Client: A tryptophan sits on a strand of my target, a bacterial cupin type-2 domain-containing protein, with its backbone open to pairing. What suits the surface around it?

The target is: MDITLAGARPTRRAPKEHFTGTVLQDPINMAPAPARLNVSRVSFEPGARTNWHHHPLGQTLYVISGVGRVQTKGGPVQEIRPGDTVWIPPNEVHWHGASPGNSMCHIAMQEALDGVFSTWLDPVSDADYNAPLG

My starting antibody Fv is: VH: QVQLVQSGAEVKKPGASVKVSCKASGYTFTDYYMHWVRQAPGQGLEWIGYIDPWFNAAYYNQKFKNRVTMTRDTSTSTAYMELSRLRSEDTAVYYCARTLPGISVKLFYKIIWGQGTTLTVSS VL: DIQMTQSPSSLSASVGDRVTITCKASQSLNLLIVKGLNWYQQKPGKAPKLLIYAASKLQSGVPSRFSGSGSGTDFTLTISPVQAEDFATYYCQQSLRYPLTFGAGTKLELK

Here is the predicted structure of the unmutated complex.
């Protein structure tokens, strides 16, 4: 059993190639083989978001704070709040991020398939980001 | 200014091990994946694996599983690849290369390569 | 594993020519809008240099005489017009699935 102390692992600034706005990632756990689980905490400033992307084995989000947005491609933009759990099925193209006026922080959990956690697509346009909430 | 500088040429006998280093500068080392790729004389390129230095987690080409270990030292911004139980067919130039994390449209955009490390395995 | 078959293995050309190199993948390299095919140039004793990513997008600093096209399993690199500095070996490479895999190379030689 290993306990990793708070602040023992460095925060990573999410790459601009895969995110819009300022996004910070904190490592929580990368389970050793044969497990495949990856867990991180992701903090978004207002208006910040991921690109469109998908996960080969799906993704679970758990909202810790703030006001977030999520959308599956072709579906409505939906608001998410602390305590909400979002399940994104395998290979479903989606994005998530903060609302325009508030920051957001969530836990992200996904499994690797053959070394792949995520496949990143194009940035989310302002038009898609600002679409009416469903 | 982004550079990957690799350790020097190695000559080894069959059955030995080699550890190649790749020192990164000019960027935040933990923000990117580091890949290792080799090229045998007169042949094409072969991918060995990657390490995510942020999580200290690696994924290997199955061909090299059980013979390859990828590690890193974040205090020196250096990635390492160790290949054990060397054979003559492991004679090659070994490259490190930096990419974005994951799979993406832009994965290889602005890829940076090390200069290569020549390994010779002979009796 | 996705196998990459590249043709021709070698090609002779003069400065000013138009040359075309093809690459065939054993599985589709389209994943939604992602086309996971890259082209590299390599000169002796040097690391590979990326020319084209995402099948058709030109890497920064690469001259526009290089162009890429294709989708699915069939991809093409075109050099027009060939310049003296273009005599080298060219590799295609898929970047959708691990292990990452390369074509066997096409050596472009001065005629």
């Amino acid at each position: 059993m290993d306990i990793t102390l708070a602040g023992a692992r460095p925060t990573r600034r999410a790459p601009k190639e895969h995110f819009t706005g300022t996004v910070l990632q904190d490592p929580i756990n990368m389970a050793p083989a044969p497990a495949r689980l990856n867990v991180s905490r992701v903090s978004f400033e207002p208006g910040a978001r991921t690109n469109w992307h998908h996960h080969p084995l799906g993704q679970t989000l758990y909202v810790i704070s703030g006001v977030g947005r999520v959308q599956t491609k072709g579906g409505p933009v939906q608001e998410i709040r602390p305590g909400d759990t979002v399940w994104i099925p395998p290979n479903e193209v989606h994005w998530h991020g903060a609302s325009p006026g508030n920051s957001m922080c969530h836990i992200a959990m996904q499994e690797a398939l053959d070394g792949v956690f995520s496949t990143w697509l194009d940035p989310v346009s302002d038009a898609d980001y600002n679409a009416p909430l469903g | 200014q982004v550079q990957l500088v690799q350790s020097g040429a190695e000559v080894k006998k069959p059955g030995a091990s080699v550890k190649v280093s790749c020192k990164a500068s000019g960027y935040t080392f933990t923000d990117y994946y580091m890949h290792w790729v080799r090229q045998a004389p007169g042949q094409g390129l072969e991918w060995i694996g990657y390490i995510d230095p942020w999580f200290n987690a690696a994924y290997y080409n199955q061909k090299f599983k059980n013979r390859v270990t990828m590690t890193r030292d974040t205090s020196t911004s250096t990635a390492y690849m160790e290949l054990s139980r060397l054979r003559s067919e492991d004679t090659a130039v070994y490259y490190c290369a930096r990419t974005l994390p994951g799979i993406s449209v832009k994965l290889f955009y602005k890829i940076i390569w090390g200069q290569g490390t020549t390994l010779t395995v002979s009796s | 594993d996705i196998q990459m078959t590249q043709s021709p293995s070698s090609l002779s050309a003069s400065v000013g020519d138009r040359v075309t190199i093809t690459c065939k993948a054993s599985q589709s390299l389209n994943l939604l809008i992602v086309k996971g095919l890259n082209w590299y140039q390599q000169k002796p004793g040097k690391a590979p240099k990326l020319l084209i990513y995402a099948a058709s997008k030109l890497q920064s600093g690469v001259p526009s005489r290089f162009s890429g096209s294709g989708s699915g399993t069939d991809f093409t690199l075109t050099i027009s017009p060939v310049q003296a500095e273009d005599f080298a070996t060219y590799y295609c490479q898929q970047s959708l699935r691990y292990p990452l895999t390369f074509g066997a190379g096409t050596k472009l030689e001065l005629k």

Consultant: That is W120, and H:I103 in CDR-H3 pairs backbone to backbone with it and S118. H: and L: mark the antibody's heavy and light chains, target residues have no prefix, and numbering is sequential along each chain. Every structure and effect here is computed, with no binding measurements behind it.

Client: Taking that design as the reference, what does H:D31Y/H:S104N do?

Consultant: H:D31 in CDR-H1 rests against R12, while H:S104 in CDR-H3 hydrogen-bonds to H18 and touches W120. Predicted binding is weaker. The tyrosine adds a bond to the R13 backbone and the asparagine keeps one to H18, but H:I103 loses T119. The larger asparagine may disturb its neighbor, though neither substitution is isolated.

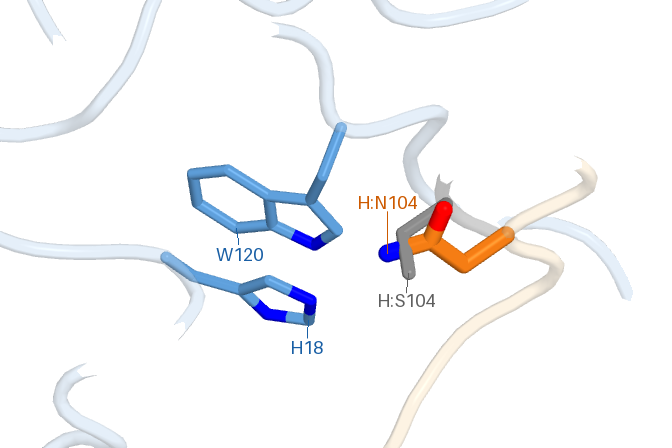
H:S104N beside H18 and W120, with the old side chain gray, the new one orange and target residues blue. Here and below, any dashes link polar atoms that lie close in one sampled model; the description keeps to bonds found in a majority of the models.

Client: What about H:P101Q?

Consultant: This CDR-H3 proline only grazes R12, H18 and W120. The mutant leaves predicted binding essentially unchanged, so the reference stays. Glutamine hydrogen-bonds to R12, perhaps earning only enough to pay for immobilizing a flexible side chain.

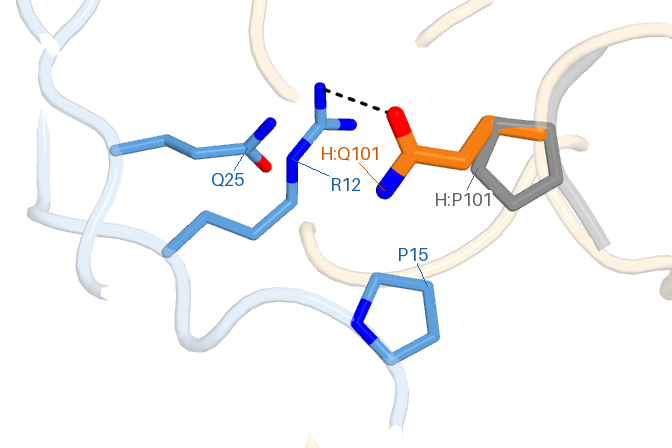
H:P101Q with R12, P15 and Q25.

Client: And H:S104T/L:L32Y?

Consultant: The serine bonds to H18 and lies against W120, and L:L32 in CDR-L1 touches V93. Together they give a predicted loss. Tyrosine reaches K73 and L121 as well as V93, but threonine hardly meets H18. Losing that hydrogen bond may outweigh the added packing, although either substitution could be responsible.

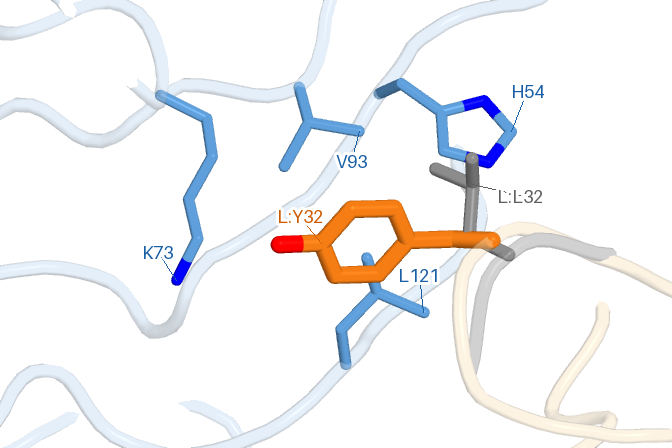
L:L32Y among H54, K73, V93 and L121.

Client: How does H:F55W/H:L107A fare?

Consultant: H:F55 in CDR-H2 covers P27, N29, M30 and N38, whereas H:L107 in CDR-H3 has no lasting target contact. Predicted binding is improved, and this becomes the reference. Tryptophan covers the same residues, and alanine has no steady partner either. The indole may suit that partly polar patch, but this pair cannot apportion credit.

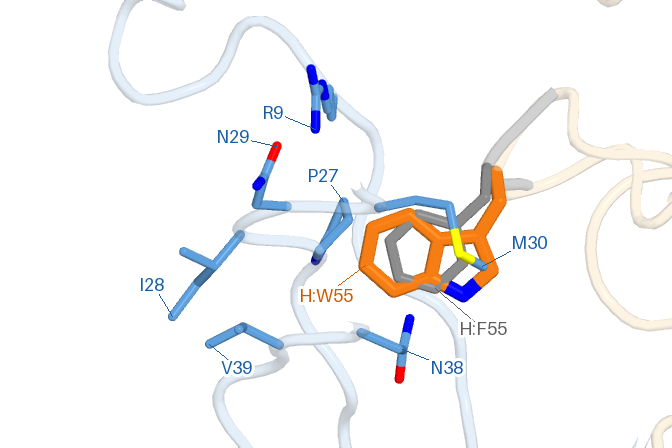
H:F55W with nearby P27, N29, M30 and N38.

Client: What happens with H:P101T?

Consultant: Again the proline starts with glancing contacts to R12, H18 and W120. There is a predicted gain, and the substitution is kept. H:T101 bonds through its backbone to H18, although H:W54 loses its P10 bond and D26 contact, and H:L100 loses H18. Glutamine also frees the backbone amide, so threonine's compact, branched shape probably helps position the loop.

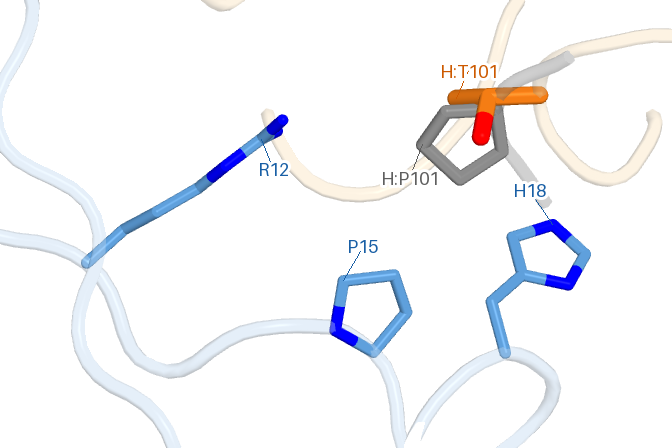
H:P101T near R12, P15 and H18.

Client: And H:L100P/H:K106S, both in CDR-H3?

Consultant: The leucine leans on E17, and the lysine has no consistent partner. Predicted binding is stronger, making this the reference. Proline only brushes E17 and H18, but serine hydrogen-bonds to D122. Meanwhile E17 gains packing from H:Y32 and a salt bridge from H:K110. The pair plausibly reshapes the loop to engage both acidic residues.

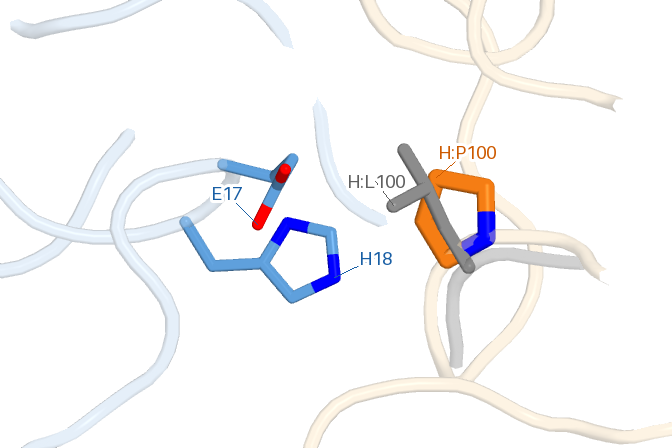
H:L100P beside E17 and H18.

Client: What follows from H:G102Y/H:K110Q?

Consultant: H:G102 in CDR-H3 sits lightly against S118 and W120, and H:K110 makes that E17 salt bridge. The predicted loss is large. The antibody has no reliable placement, so new contacts cannot be read. A ring may not fit where glycine does, and neutral glutamine cannot form a salt bridge; either could matter.

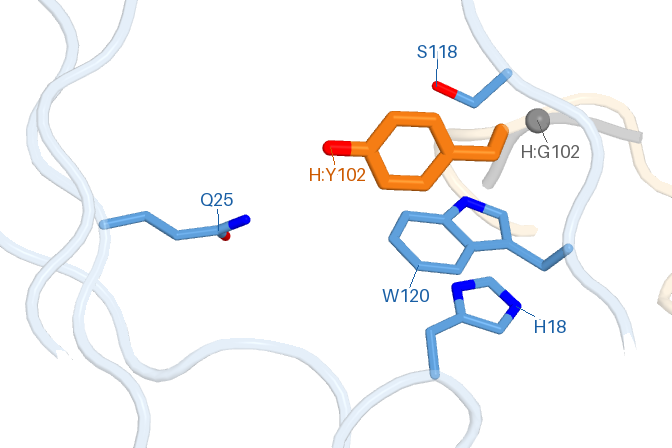
H:G102Y with H18, Q25, S118 and W120.

Client: What about the reversal H:W55F alone?

Consultant: The tryptophan spans P27, N29, M30 and N38. Predicted binding is reduced. Phenylalanine keeps all but N29, while CDR-L1 loses contacts with H54 and L121. This isolates a preference for tryptophan over phenylalanine, suggesting that it contributes to the earlier predicted gain.

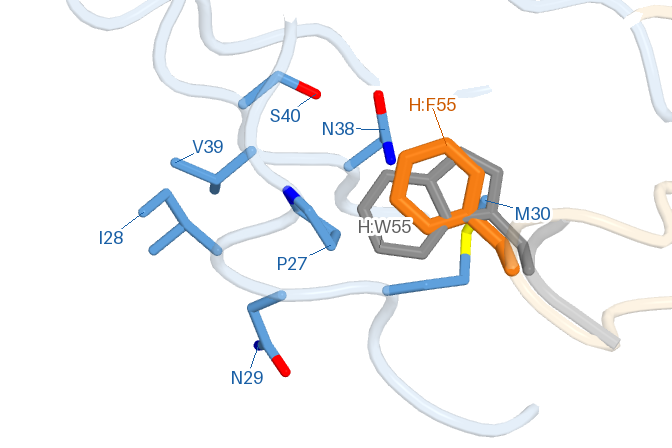
H:W55F against P27, N29, M30 and N38.

Client: And H:W55H?

Consultant: It replaces the same ring on the same patch. Predicted binding is about the same, and tryptophan stays. Histidine retains only M30, and CDR-L1 again loses contacts with H54 and L121, so contacts don't explain why it does better than phenylalanine. Histidine and tryptophan share a ring NH, which hints that polarity matters more than size.

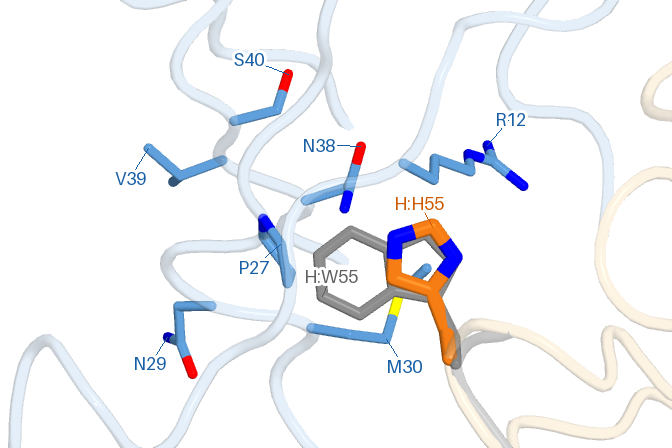
H:W55H with R12, P27, N29, M30 and N38.

Client: How does H:P100L/H:S104T compare?

Consultant: In the reference, the proline skims E17 and H18, and the serine now only skims H18 and W120. Predicted binding is much weaker. Both replacements settle more closely on those residues, yet H:T101 loses a hydrogen bond to H18 and H:Y32 leaves E17. Extra bulk seems to displace more useful interactions.

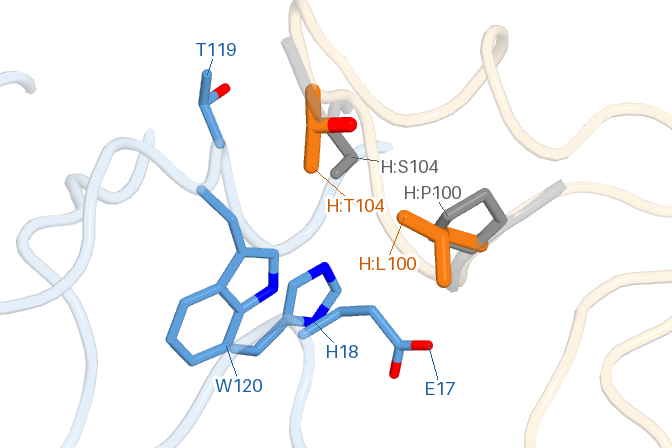
H:P100L/H:S104T with E17, H18, T119 and W120.

Client: What does H:A57V/L:I33V do?

Consultant: H:A57 in CDR-H2 touches M30, and L:I33 in CDR-L1 touches L121. No clear predicted gain or loss emerges, so neither is kept. H:V57 still meets M30, while L:V33 disengages, L:V34 loses L121 and L:L32 loses H54. Those light-chain contacts may contribute little.

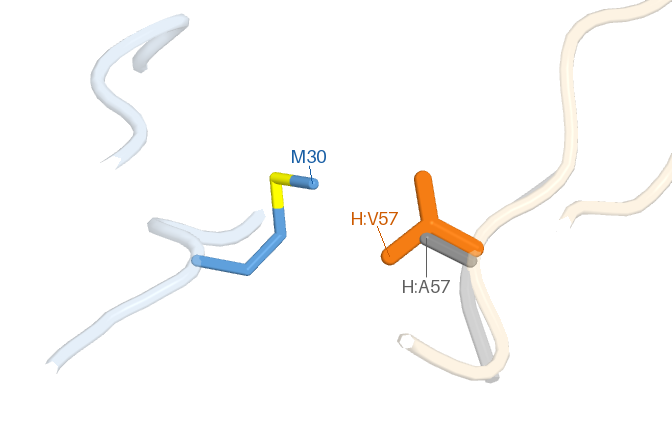
H:A57V next to M30.

Client: And its CDR-L1 neighbor, with L:V34T?

Consultant: The valine rests on L121. Predicted binding holds level, and the reference stands. Threonine, similar in shape but polar, scarcely reaches L121, and adjacent residues lose contacts with H54 and L121. This edge again appears tolerant.

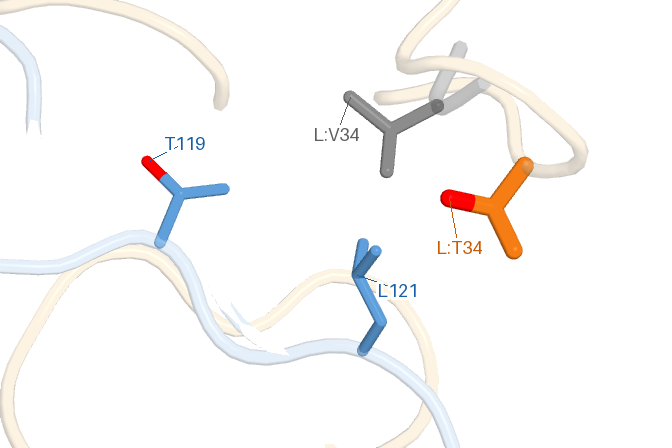
L:V34T near T119 and L121.

Client: What about H:Y59E/H:S106G?

Consultant: H:Y59 in CDR-H2 lies over D114 and G115, and H:S106 bonds to D122. Predicted binding is sharply reduced. Glutamate keeps only G115, and glycine just grazes W120. H:T101 also loses its bonds to H18, though H:S104 gains one. Repulsion from D114, the missing D122 bond and a looser loop are all plausible causes.

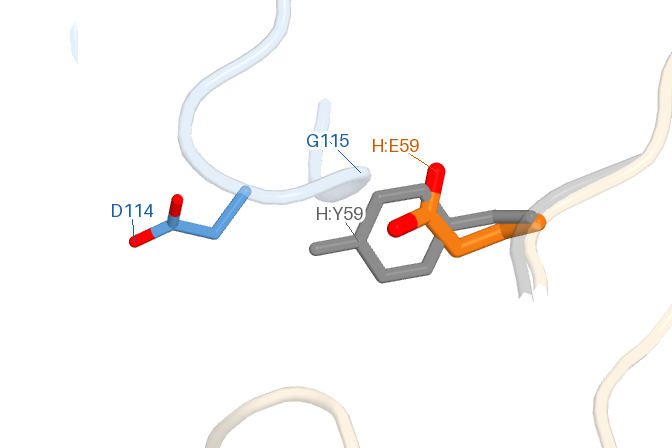
H:Y59E beside D114 and G115.

Client: And H:D31I/H:G102R?

Consultant: The aspartate now rests on P15, and the glycine lightly meets S118 and W120. This mutant brings a large predicted loss, with no trustworthy arrangement of the complex. Both mutants that enlarge H:G102 behave this way, suggesting little room beside the backbone pairing, although each carries another substitution.

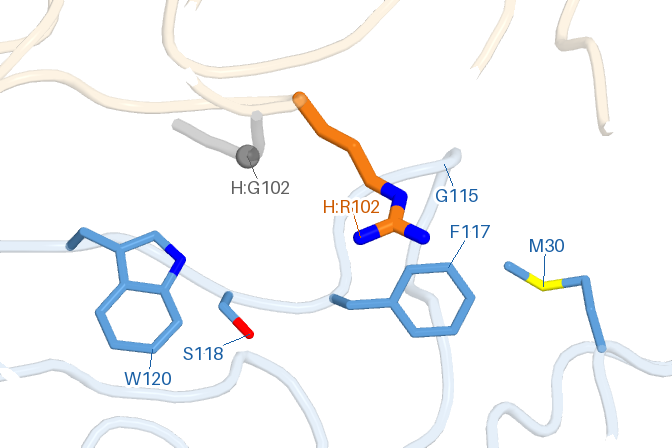
H:G102R with M30, G115, F117, S118 and W120.

Client: Which design comes out best?

Consultant: The one carrying H:F55W/H:L100P/H:P101T/H:K106S/H:L107A, whose predicted binding is much stronger than the starting design's and whose interface is modelled with confidence.

Its sequence is: VH: QVQLVQSGAEVKKPGASVKVSCKASGYTFTDYYMHWVRQAPGQGLEWIGYIDPWWNAAYYNQKFKNRVTMTRDTSTSTAYMELSRLRSEDTAVYYCARTPTGISVSAFYKIIWGQGTTLTVSS VL: DIQMTQSPSSLSASVGDRVTITCKASQSLNLLIVKGLNWYQQKPGKAPKLLIYAASKLQSGVPSRFSGSGSGTDFTLTISPVQAEDFATYYCQQSLRYPLTFGAGTKLELK

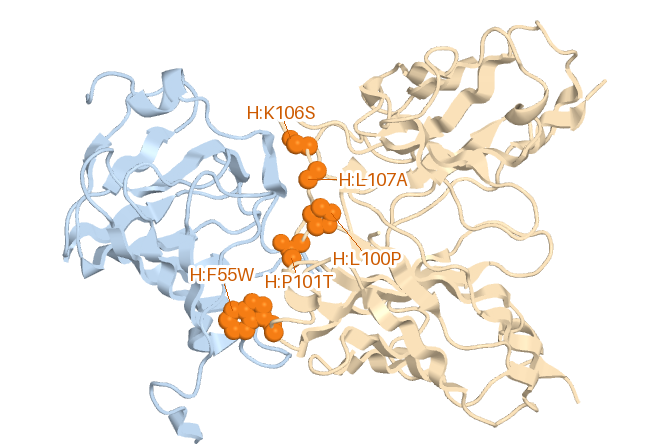
The whole final complex, with the target pale blue, the binder pale orange and side chains that differ from the start as orange spheres.

Client: So what does this target want from a binder?

Consultant: The predictions favor a CDR-H3 that runs along the target's strand, with H:I103 and H:V105 supplying backbone bonds across S118 and W120. Around them, they favor small polar side chains, H:T101 for H18 and H:S106 for D122, together with proline at H:100 and a positive H:K110 facing E17. The proline and serine are supported only as a pair.

In CDR-H2, they favor tryptophan or histidine over phenylalanine at H:55 beside M30, and keeping H:Y59 over D114 and G115. The hydrophobic CDR-L1 contacts near L121 look more negotiable.

They argue against bulk at H:G102, enlarging H:S104 and placing an acid near D114, although all these warnings come from paired substitutions. Added contacts alone are a poor guide here: several mutants pack against more of the target locally and still show weaker predicted binding.